Side-chain substitutions in a nanobody designed against FlgN

The target is the flagellar protein FlgN from Carboxydothermus.

Target sequence: MEEGIKELFRKEVRLLAELLVIIDEQIQNILEQKIDDFSKNLQKMAGIATEVAEVEKERYAATYGRDFSDEDAEVITALKEHARKVQEKNETLTLLLRQELSFNQFLQKNLLPEGNNSILDRQV

Starting nanobody, numbered sequentially along the chain: DVQLQASGGGSVQAGGSLRLSCVASQNVSSFFIMGWYRQVPGSQRERVALITDRKIFYAGSVEGRFTISRDNAKNSIYLQMNNLKPEDSAVYYCRALGLREYWGQGTQVTVSS

Predicted complex (target, then binder):
């Protein structure tokens, strides 16, 4: 594999590793109900996710129709593992967000009296 | 191939300070993420502080008290721990993440009240 193409793989792995750190923080922010911190990190997540998409597009274009050798296995394996972890963690984050939405909807329908403020509206 | 050696642990009273060091056997600028984790027996390792080329991250429980830094000339990262609390007592592990993950052997920190 050319060094320029290998650098694209390394850059993508680096960006995925950074994204995993932020996803883990977002999971923790939901679990601890730190809404302000969660909101601050949304821009960071979007920025890194955009960089991953651009590097991925460039990598696909640079590697179209190529075969890889055993020398490339380390960087390819690292990329696949990080991508899988990002997918798994993003699925976890999505489930936690859906649970928070469903719980809030349950409270609004079943525990909130007519005309009174929602328990959820008292949180900043 | 890659070796991380952590040191600087010890016993201190609450309010005290310690400085942990982690020396890598290769250039630390080659890793994507380096940092410190800690573990109390019977629990999972928890993230304490991470450093990348772009950013530094801290666990909420240590922010404002701990400072992570990197010295490329000495192939080392450090964790300055100030205003230590008994709940900071743990084995502290350094971690380096490049294409592979590497862990140090850990150094014990004990904070007595």
């Amino acid at each position: 594999m050319e060094e320029g193409i290998k650098e694209l793989f390394r850059k993508e792995v680096r960006l995925l590793a950074e994204l995993l750190v932020i996803i883990d923080e977002q999971i923790q922010n939901i679990l601890e109900q730190k809404i302000d911190d969660f909101s601050k990190n949304l821009q960071k997540m979007a920025g890194i996710a955009t960089e991953v998409a651009e590097v991925e597009k460039e990598r696909y274009a640079a590697t179209y129709g190529r075969d890889f050798s055993d020398e490339d296995a380390e960087v390819i394996t690292a990329l696949k593992e990080h991508a899988r972890k990002v997918q798994e963690k993003n699925e976890t984050l999505t489930l936690l967000l859906r649970q928070e939405l469903s719980f809030n909807q349950f409270l609004q329908k079943n525990l909130l009296p007519e005309g009174n403020n929602s328990i959820l509206d008292r949180q900043v | 191939d890659v070796q991380l050696q952590a040191s600087g642990g010890g016993s201190v009273q609450a309010g005290g300070s310690l400085r942990l060091s982690c020396v890598a056997s290769q250039n630390v600028s080659s890793f994507f993420i380096m940092g410190w984790y800690r573990q109390v027996p019977g629990s999972q390792r928890e993230r304490v502080a991470l450093i990348t080329d772009r950013k530094i991250f801290y666990a909420g429980s240590v922010e404002g008290r701990f400072t992570i830094s990197r010295d490329n000339a000495k192939n080392s990262i450090y964790l300055q721990m100030n205003n230590l609390k008994p709940e900071d007592s743990a084995v502290y592990y350094c971690r380096a993440l490049g294409l592979r993950e590497y862990w140090g052997q850990g150094t014990q920190v004990t904070v007595s009240s």

The structures and outcomes described here are computed predictions, plausible but unverified by measurement.

The first candidate combines F32->E in CDR1 with L99->Q in CDR3, and is predicted to be a large step backward from the starting design. F32 originally rests against target R10, V13 and R14, and L99 against target V13, E74, V75 and A78. With both made polar, the model cannot place the nanobody reliably. Lost hydrophobic contact is a likely cause, though the two effects cannot be separated.

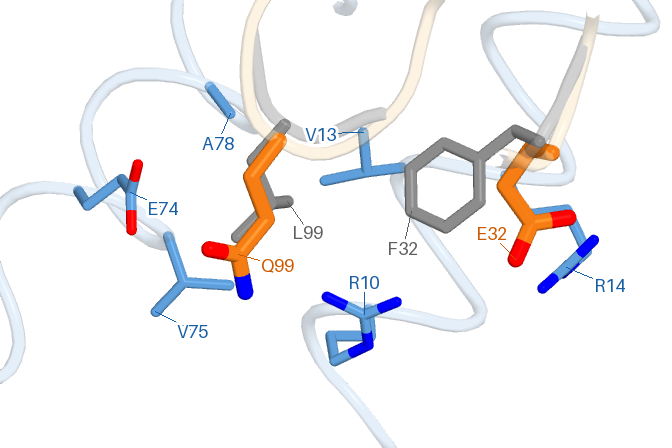
F32->E and L99->Q overlaid on the earlier pose near target R10, V13, R14, E74, V75 and A78, with old side chains gray, new ones orange and target residues blue. Dashes in these pictures mark polar contacts in a single prediction; some don't hold up in repeat predictions, and the text doesn't count them.

The L50->F variant, in CDR2, is expected to bind far less tightly than the starting design. The leucine lies against target V21, whereas phenylalanine yields no dependable complex. Both are hydrophobic, which suggests that the ring is too bulky here.

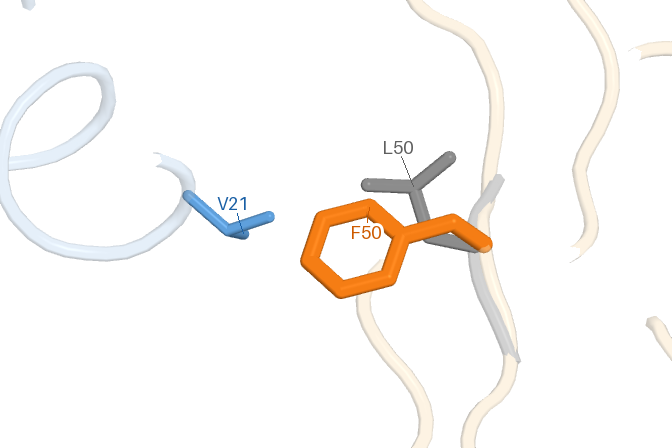
L50->F overlaid on the earlier pose beside target V21.

In the computational screen, R54->H with R100->N is predicted to weaken binding greatly. Binder R54 forms salt bridges with target E18 and E51, and binder R100 with target E74. The shorter, largely neutral replacements leave the binding mode uncertain, plausibly because neither can sustain those charge pairs.

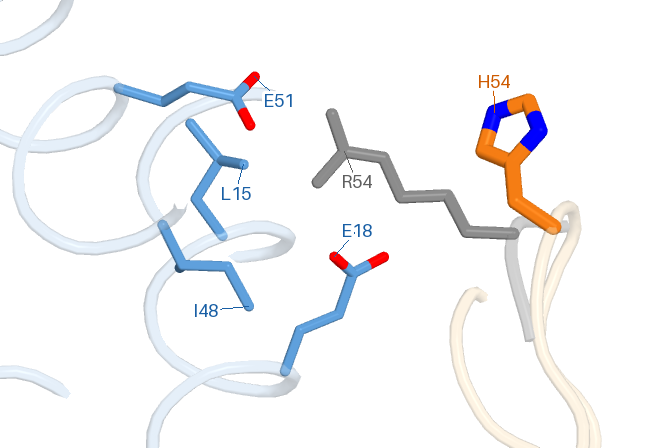
R54->H overlaid on the earlier pose near target L15, E18, I48 and E51.

Pairing D53->E in CDR2 with L97->E in CDR3 gives a large predicted improvement. The longer E53 keeps the salt bridge to target R14 and also lies against that side chain. E97 forms a hydrogen bond to target H82, which leucine only grazed, and binder F57 gains contact with target I22. Either glutamate could be responsible, and both are carried forward in the working design.

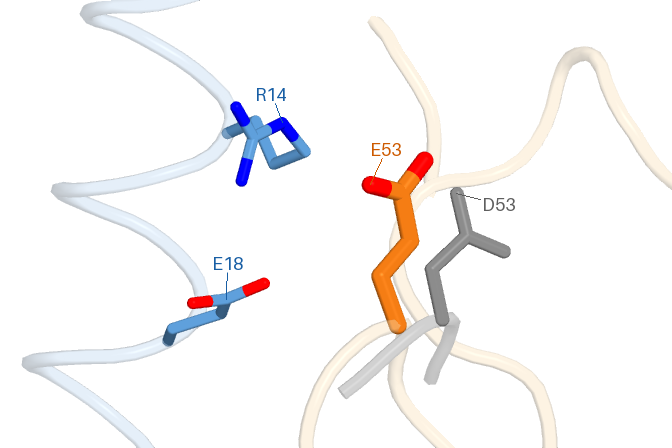
D53->E with target R14 and E18.

The F32->R variant is expected to bind much more weakly than the working design. The phenylalanine covers target V13 and R14, and with arginine no convincing arrangement emerges. A positive charge beside target R10, K11 and R14 is probably repelled.

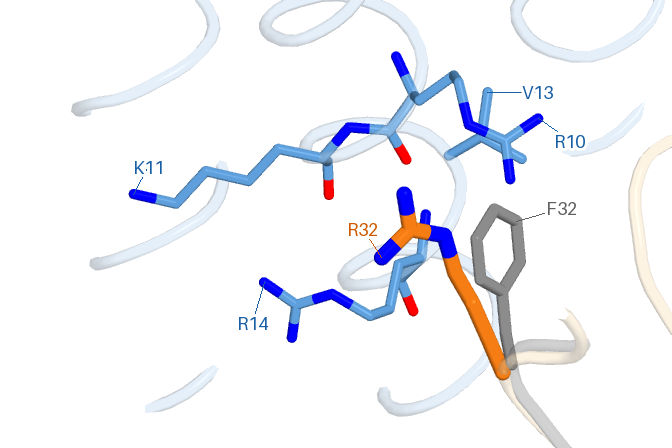
F32->R overlaid on the earlier pose near target R10, K11, V13 and R14.

The screen predicts that K55->L, in CDR2, strengthens binding. The lysine sits close to the like charge of target K44, whereas leucine nestles among target E18, V21, I22, K44 and I48. It appears to exchange repulsion for nonpolar contact. Binder F32 and I33 also reach target A17 and V21 respectively, and binder T52 gains a hydrogen bond to target E18. L55 joins the working design.

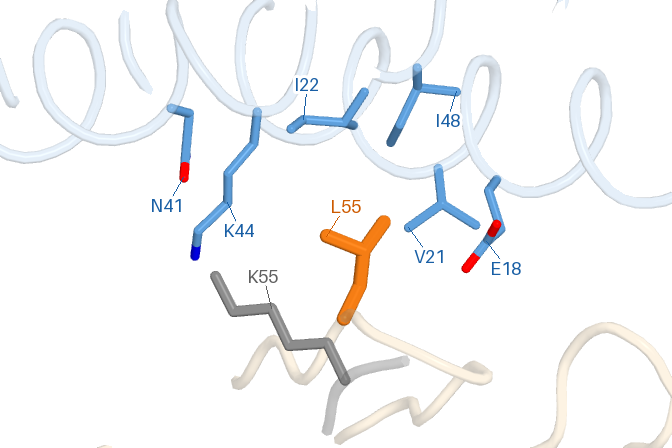
K55->L among target E18, V21, I22, N41, K44 and I48.

The double mutant F32->V and T52->H is predicted to be a major setback. F32 had contacted target V13, R14 and A17, and T52 had hydrogen-bonded to target E18, but the variant has no well-defined placement. Histidine may fit poorly in the threonine's space, although the valine could also contribute.

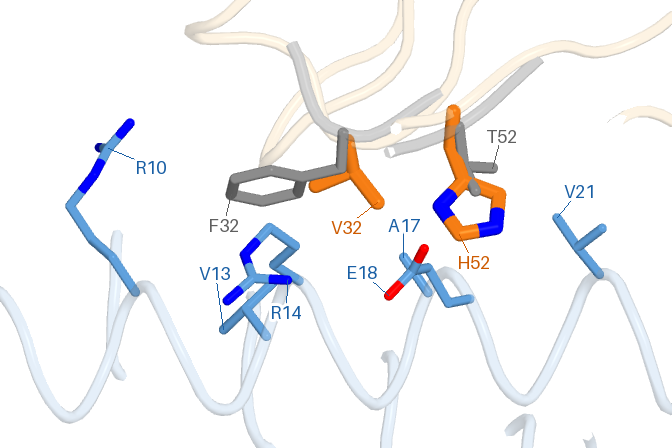
F32->V and T52->H overlaid on the earlier pose near target V13, R14, A17 and E18.

A candidate carrying F32->P and R54->K is expected to bind far less tightly than the working design. Proline retains target R14 and A17 but gives up V13. Lysine keeps the salt bridge to target E51 but loses the one to E18, perhaps because its amine cannot span two carboxylates as arginine's broader head does. Binder E53 now approaches the like charge of target E18, and binder E97 loses its bond to target H82. Neither substitution can be singled out.

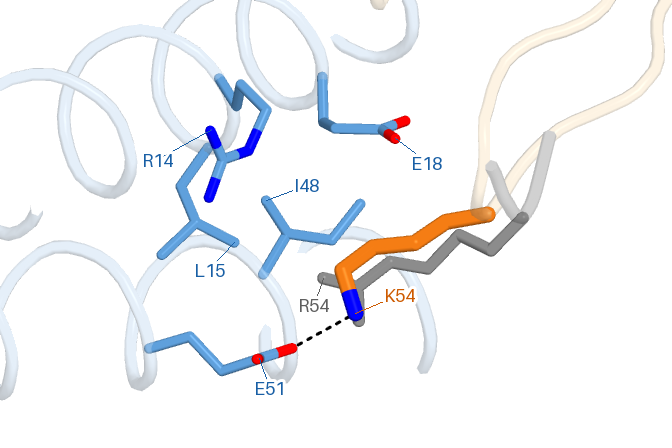
R54->K with target R14, L15, E18, I48 and E51.

In the screen, T52->H with G98->L is predicted to weaken binding severely. The substitutions replace the threonine bonded to target E18 and a CDR3 glycine that just brushes target H82, and the model finds no trustworthy complex. Both add bulk, so crowding is a reasonable inference.

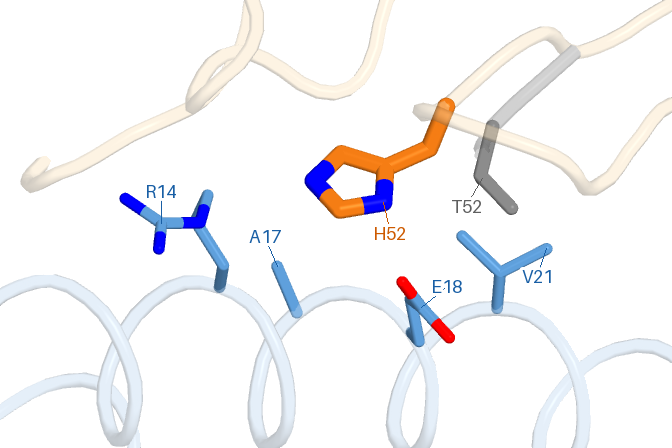
T52->H near target R14, A17, E18 and V21.

On its own, T52->R is predicted to be a large step backward. Arginine replaces the hydrogen bond to target E18 with a salt bridge, but also presses against the positively charged target R14. Binder F32 and I33 lose target A17 and V21 respectively, and binder R54 loses its backbone hydrogen bond to target E18. The new charge pair seems not to repay this disruption.

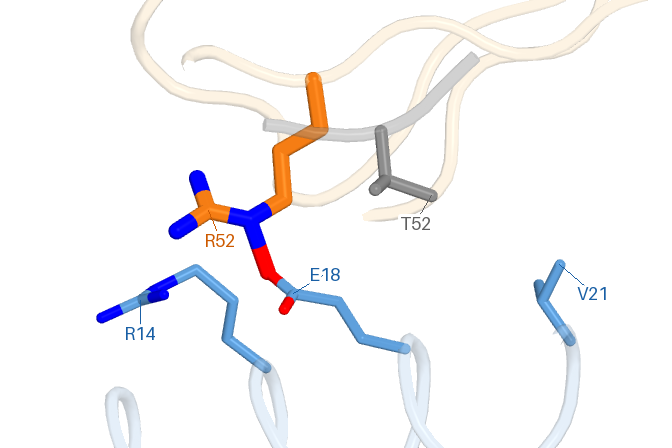
T52->R with target R14, E18 and V21.

The variant with I33->L and L99->F is expected to bind less tightly than the working design. Isoleucine sits firmly on target A17 and V21, which leucine scarcely reaches. F99 keeps its predecessor's contacts and adds target R10, but binder R54 loses its backbone bond to target E18 and its contact with I48. Either the looser fit at 33 or the larger ring at 99 may be responsible.

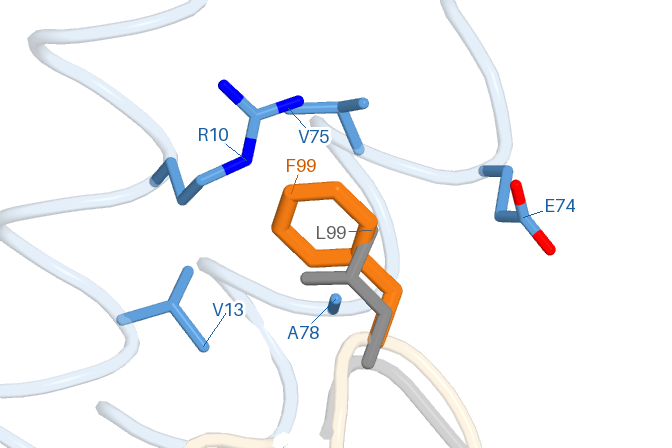
L99->F with target R10, V13, E74, V75 and A78.

The screen predicts that F57->V, in CDR2, leaves binding about unchanged. Valine holds on to target V21 and E25 but no longer reaches I22 or N41, so the ring's extra reach seems dispensable. The working design keeps F57.

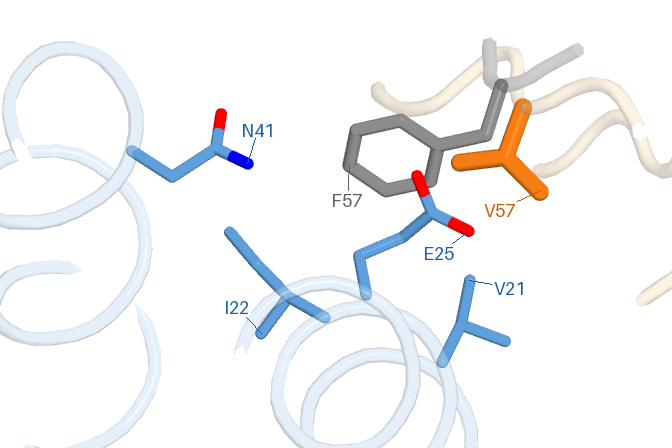
F57->V with target V21, I22, E25 and N41.

The V28->I mutant, in CDR1, is predicted to bring neither gain nor loss. Neither side chain contacts the target consistently, and a few contacts lost by binder R54 and L55 have no evident cost. The substitution is not retained.

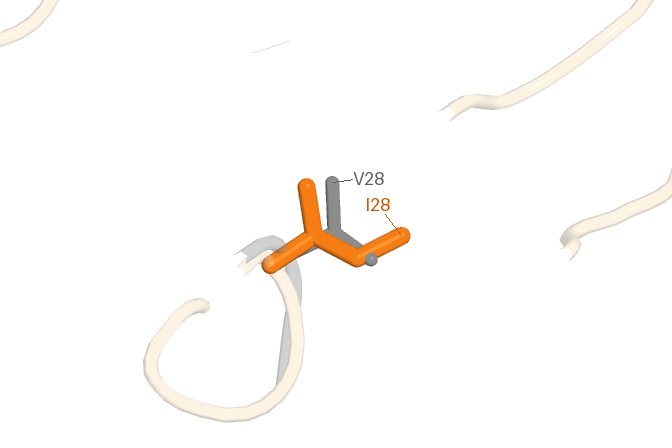
V28->I, with no target residue near enough to be drawn.

The candidate combining F32->G and I33->V is expected to bind more tightly than the working design. Glycine only skims target R14, A17 and E18, while valine preserves the contacts with target A17 and V21. Binder R54 is no longer close to the like charge of target R14. That relief may help, but the contacts do not fully explain the gain or assign it to one substitution. Both are carried forward, showing that position 32 need not be aromatic.

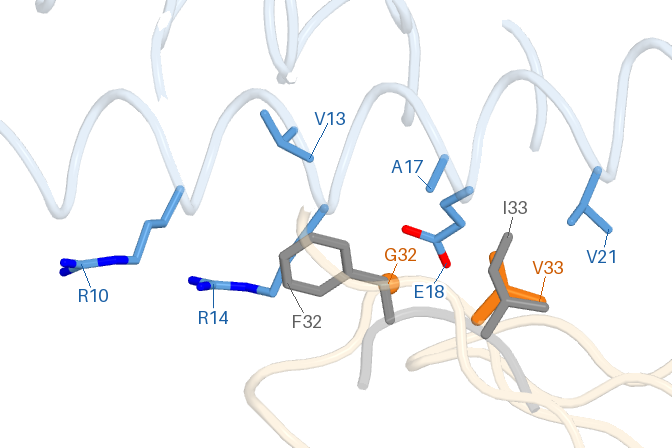
F32->G and I33->V near target R10, V13, R14, A17, E18 and V21.

In the screen, S29->E in CDR1 is predicted to make little difference to binding. Like serine, glutamate has only glancing contact with target R14 and forms no salt bridge. The working design keeps S29.

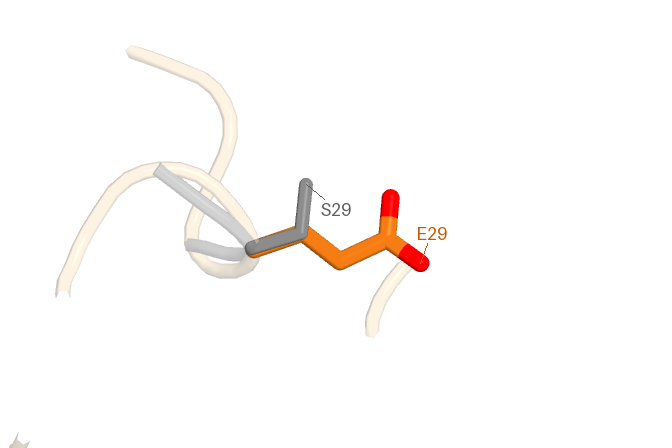
S29->E, with no target residue close enough to be shown.

The T52->K mutant is predicted to fall far behind the working design. Lysine could in principle pair with target E18, as the threonine does through its hydrogen bond, yet the model settles on no reliable complex. Together with the histidine and arginine candidates, this suggests that the site has little room for a larger side chain.

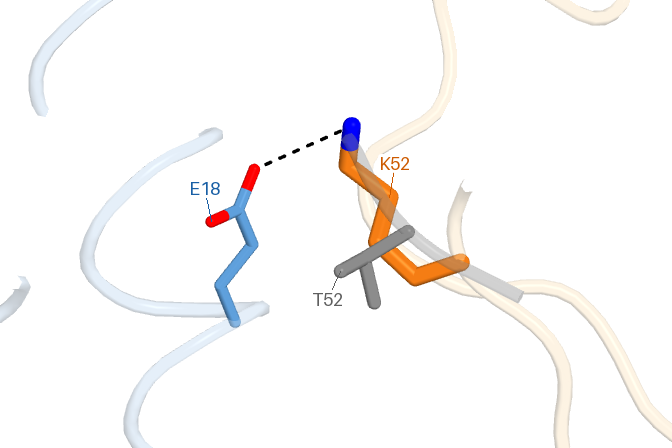
T52->K beside target E18.

The G98->V variant is expected to bind more weakly than the working design. Glycine lightly touches target V13 and H82, and valine only V13. Such small contact changes explain little, but CDR3 may depend on the backbone freedom of glycine.

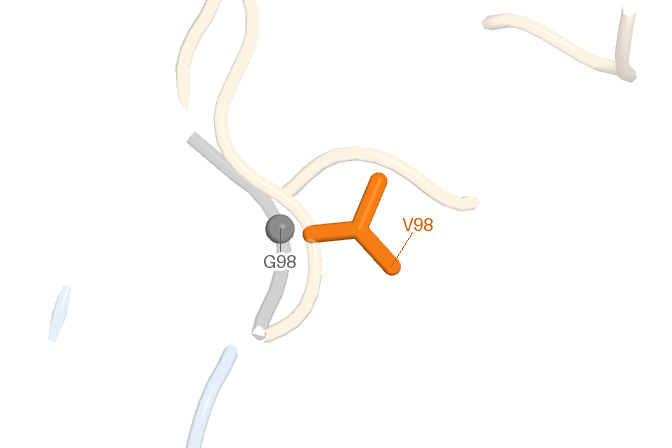
G98->V, with no target residue within drawing range.

The screen predicts that F31->L with L50->A weakens binding. Position 31 in CDR1 loses its faint contact with target R14, and alanine at 50 hardly reaches target V21. Binder L55 and L99 also lose target I48 and V75 respectively. Reduced coverage of V21 is a plausible cause, although this candidate does not isolate it.

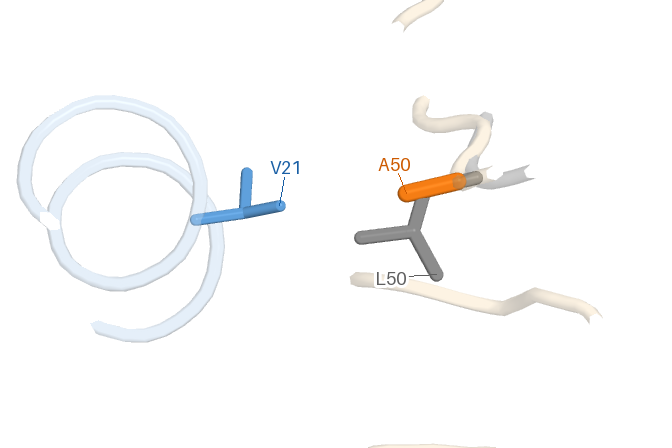
L50->A beside target V21.

The best design overall carries F32->G, I33->V, D53->E, K55->L and L97->E. It has a confidently modelled interface and is predicted to bind far better than the starting nanobody.

Final sequence: DVQLQASGGGSVQAGGSLRLSCVASQNVSSFGVMGWYRQVPGSQRERVALITERLIFYAGSVEGRFTISRDNAKNSIYLQMNNLKPEDSAVYYCRAEGLREYWGQGTQVTVSS

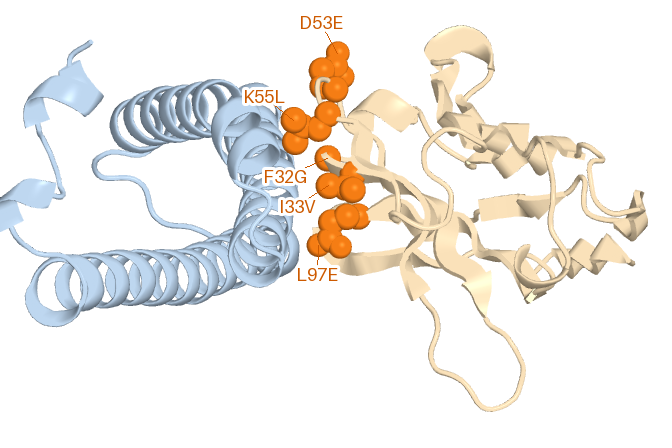
The final complex, with the target pale blue, the binder pale orange and side chains that differ from the start as orange spheres.

The predictions favor a binder that covers the nonpolar helical surface of FlgN with moderately sized hydrophobic side chains. Binder V33 and L50 meet target V21, with V33 also covering A17. Binder L55 lies against target I22, K44 and I48, and binder L99 against target V13, V75 and A78. Position 57 accepts phenylalanine or valine, and glycine is favored at 98 and, alongside V33, at 32.

Around these contacts, the predictions favor well-matched polar partners: the small T52 for target E18, R54 for target E18 and E51, and R100 for target E74. Framework R47 also pairs with target E25. The glutamates at binder positions 53 and 97 are favored as a pair, though only the bond from E97 to target H82 stands out in the final interface. The features to avoid are positive charge facing target R14 or K44, larger residues at binder positions 50, 52 and 98, and probably the loss of the arginine salt bridges. The substitutions tried at the peripheral positions 28 and 29 offer no predicted gain.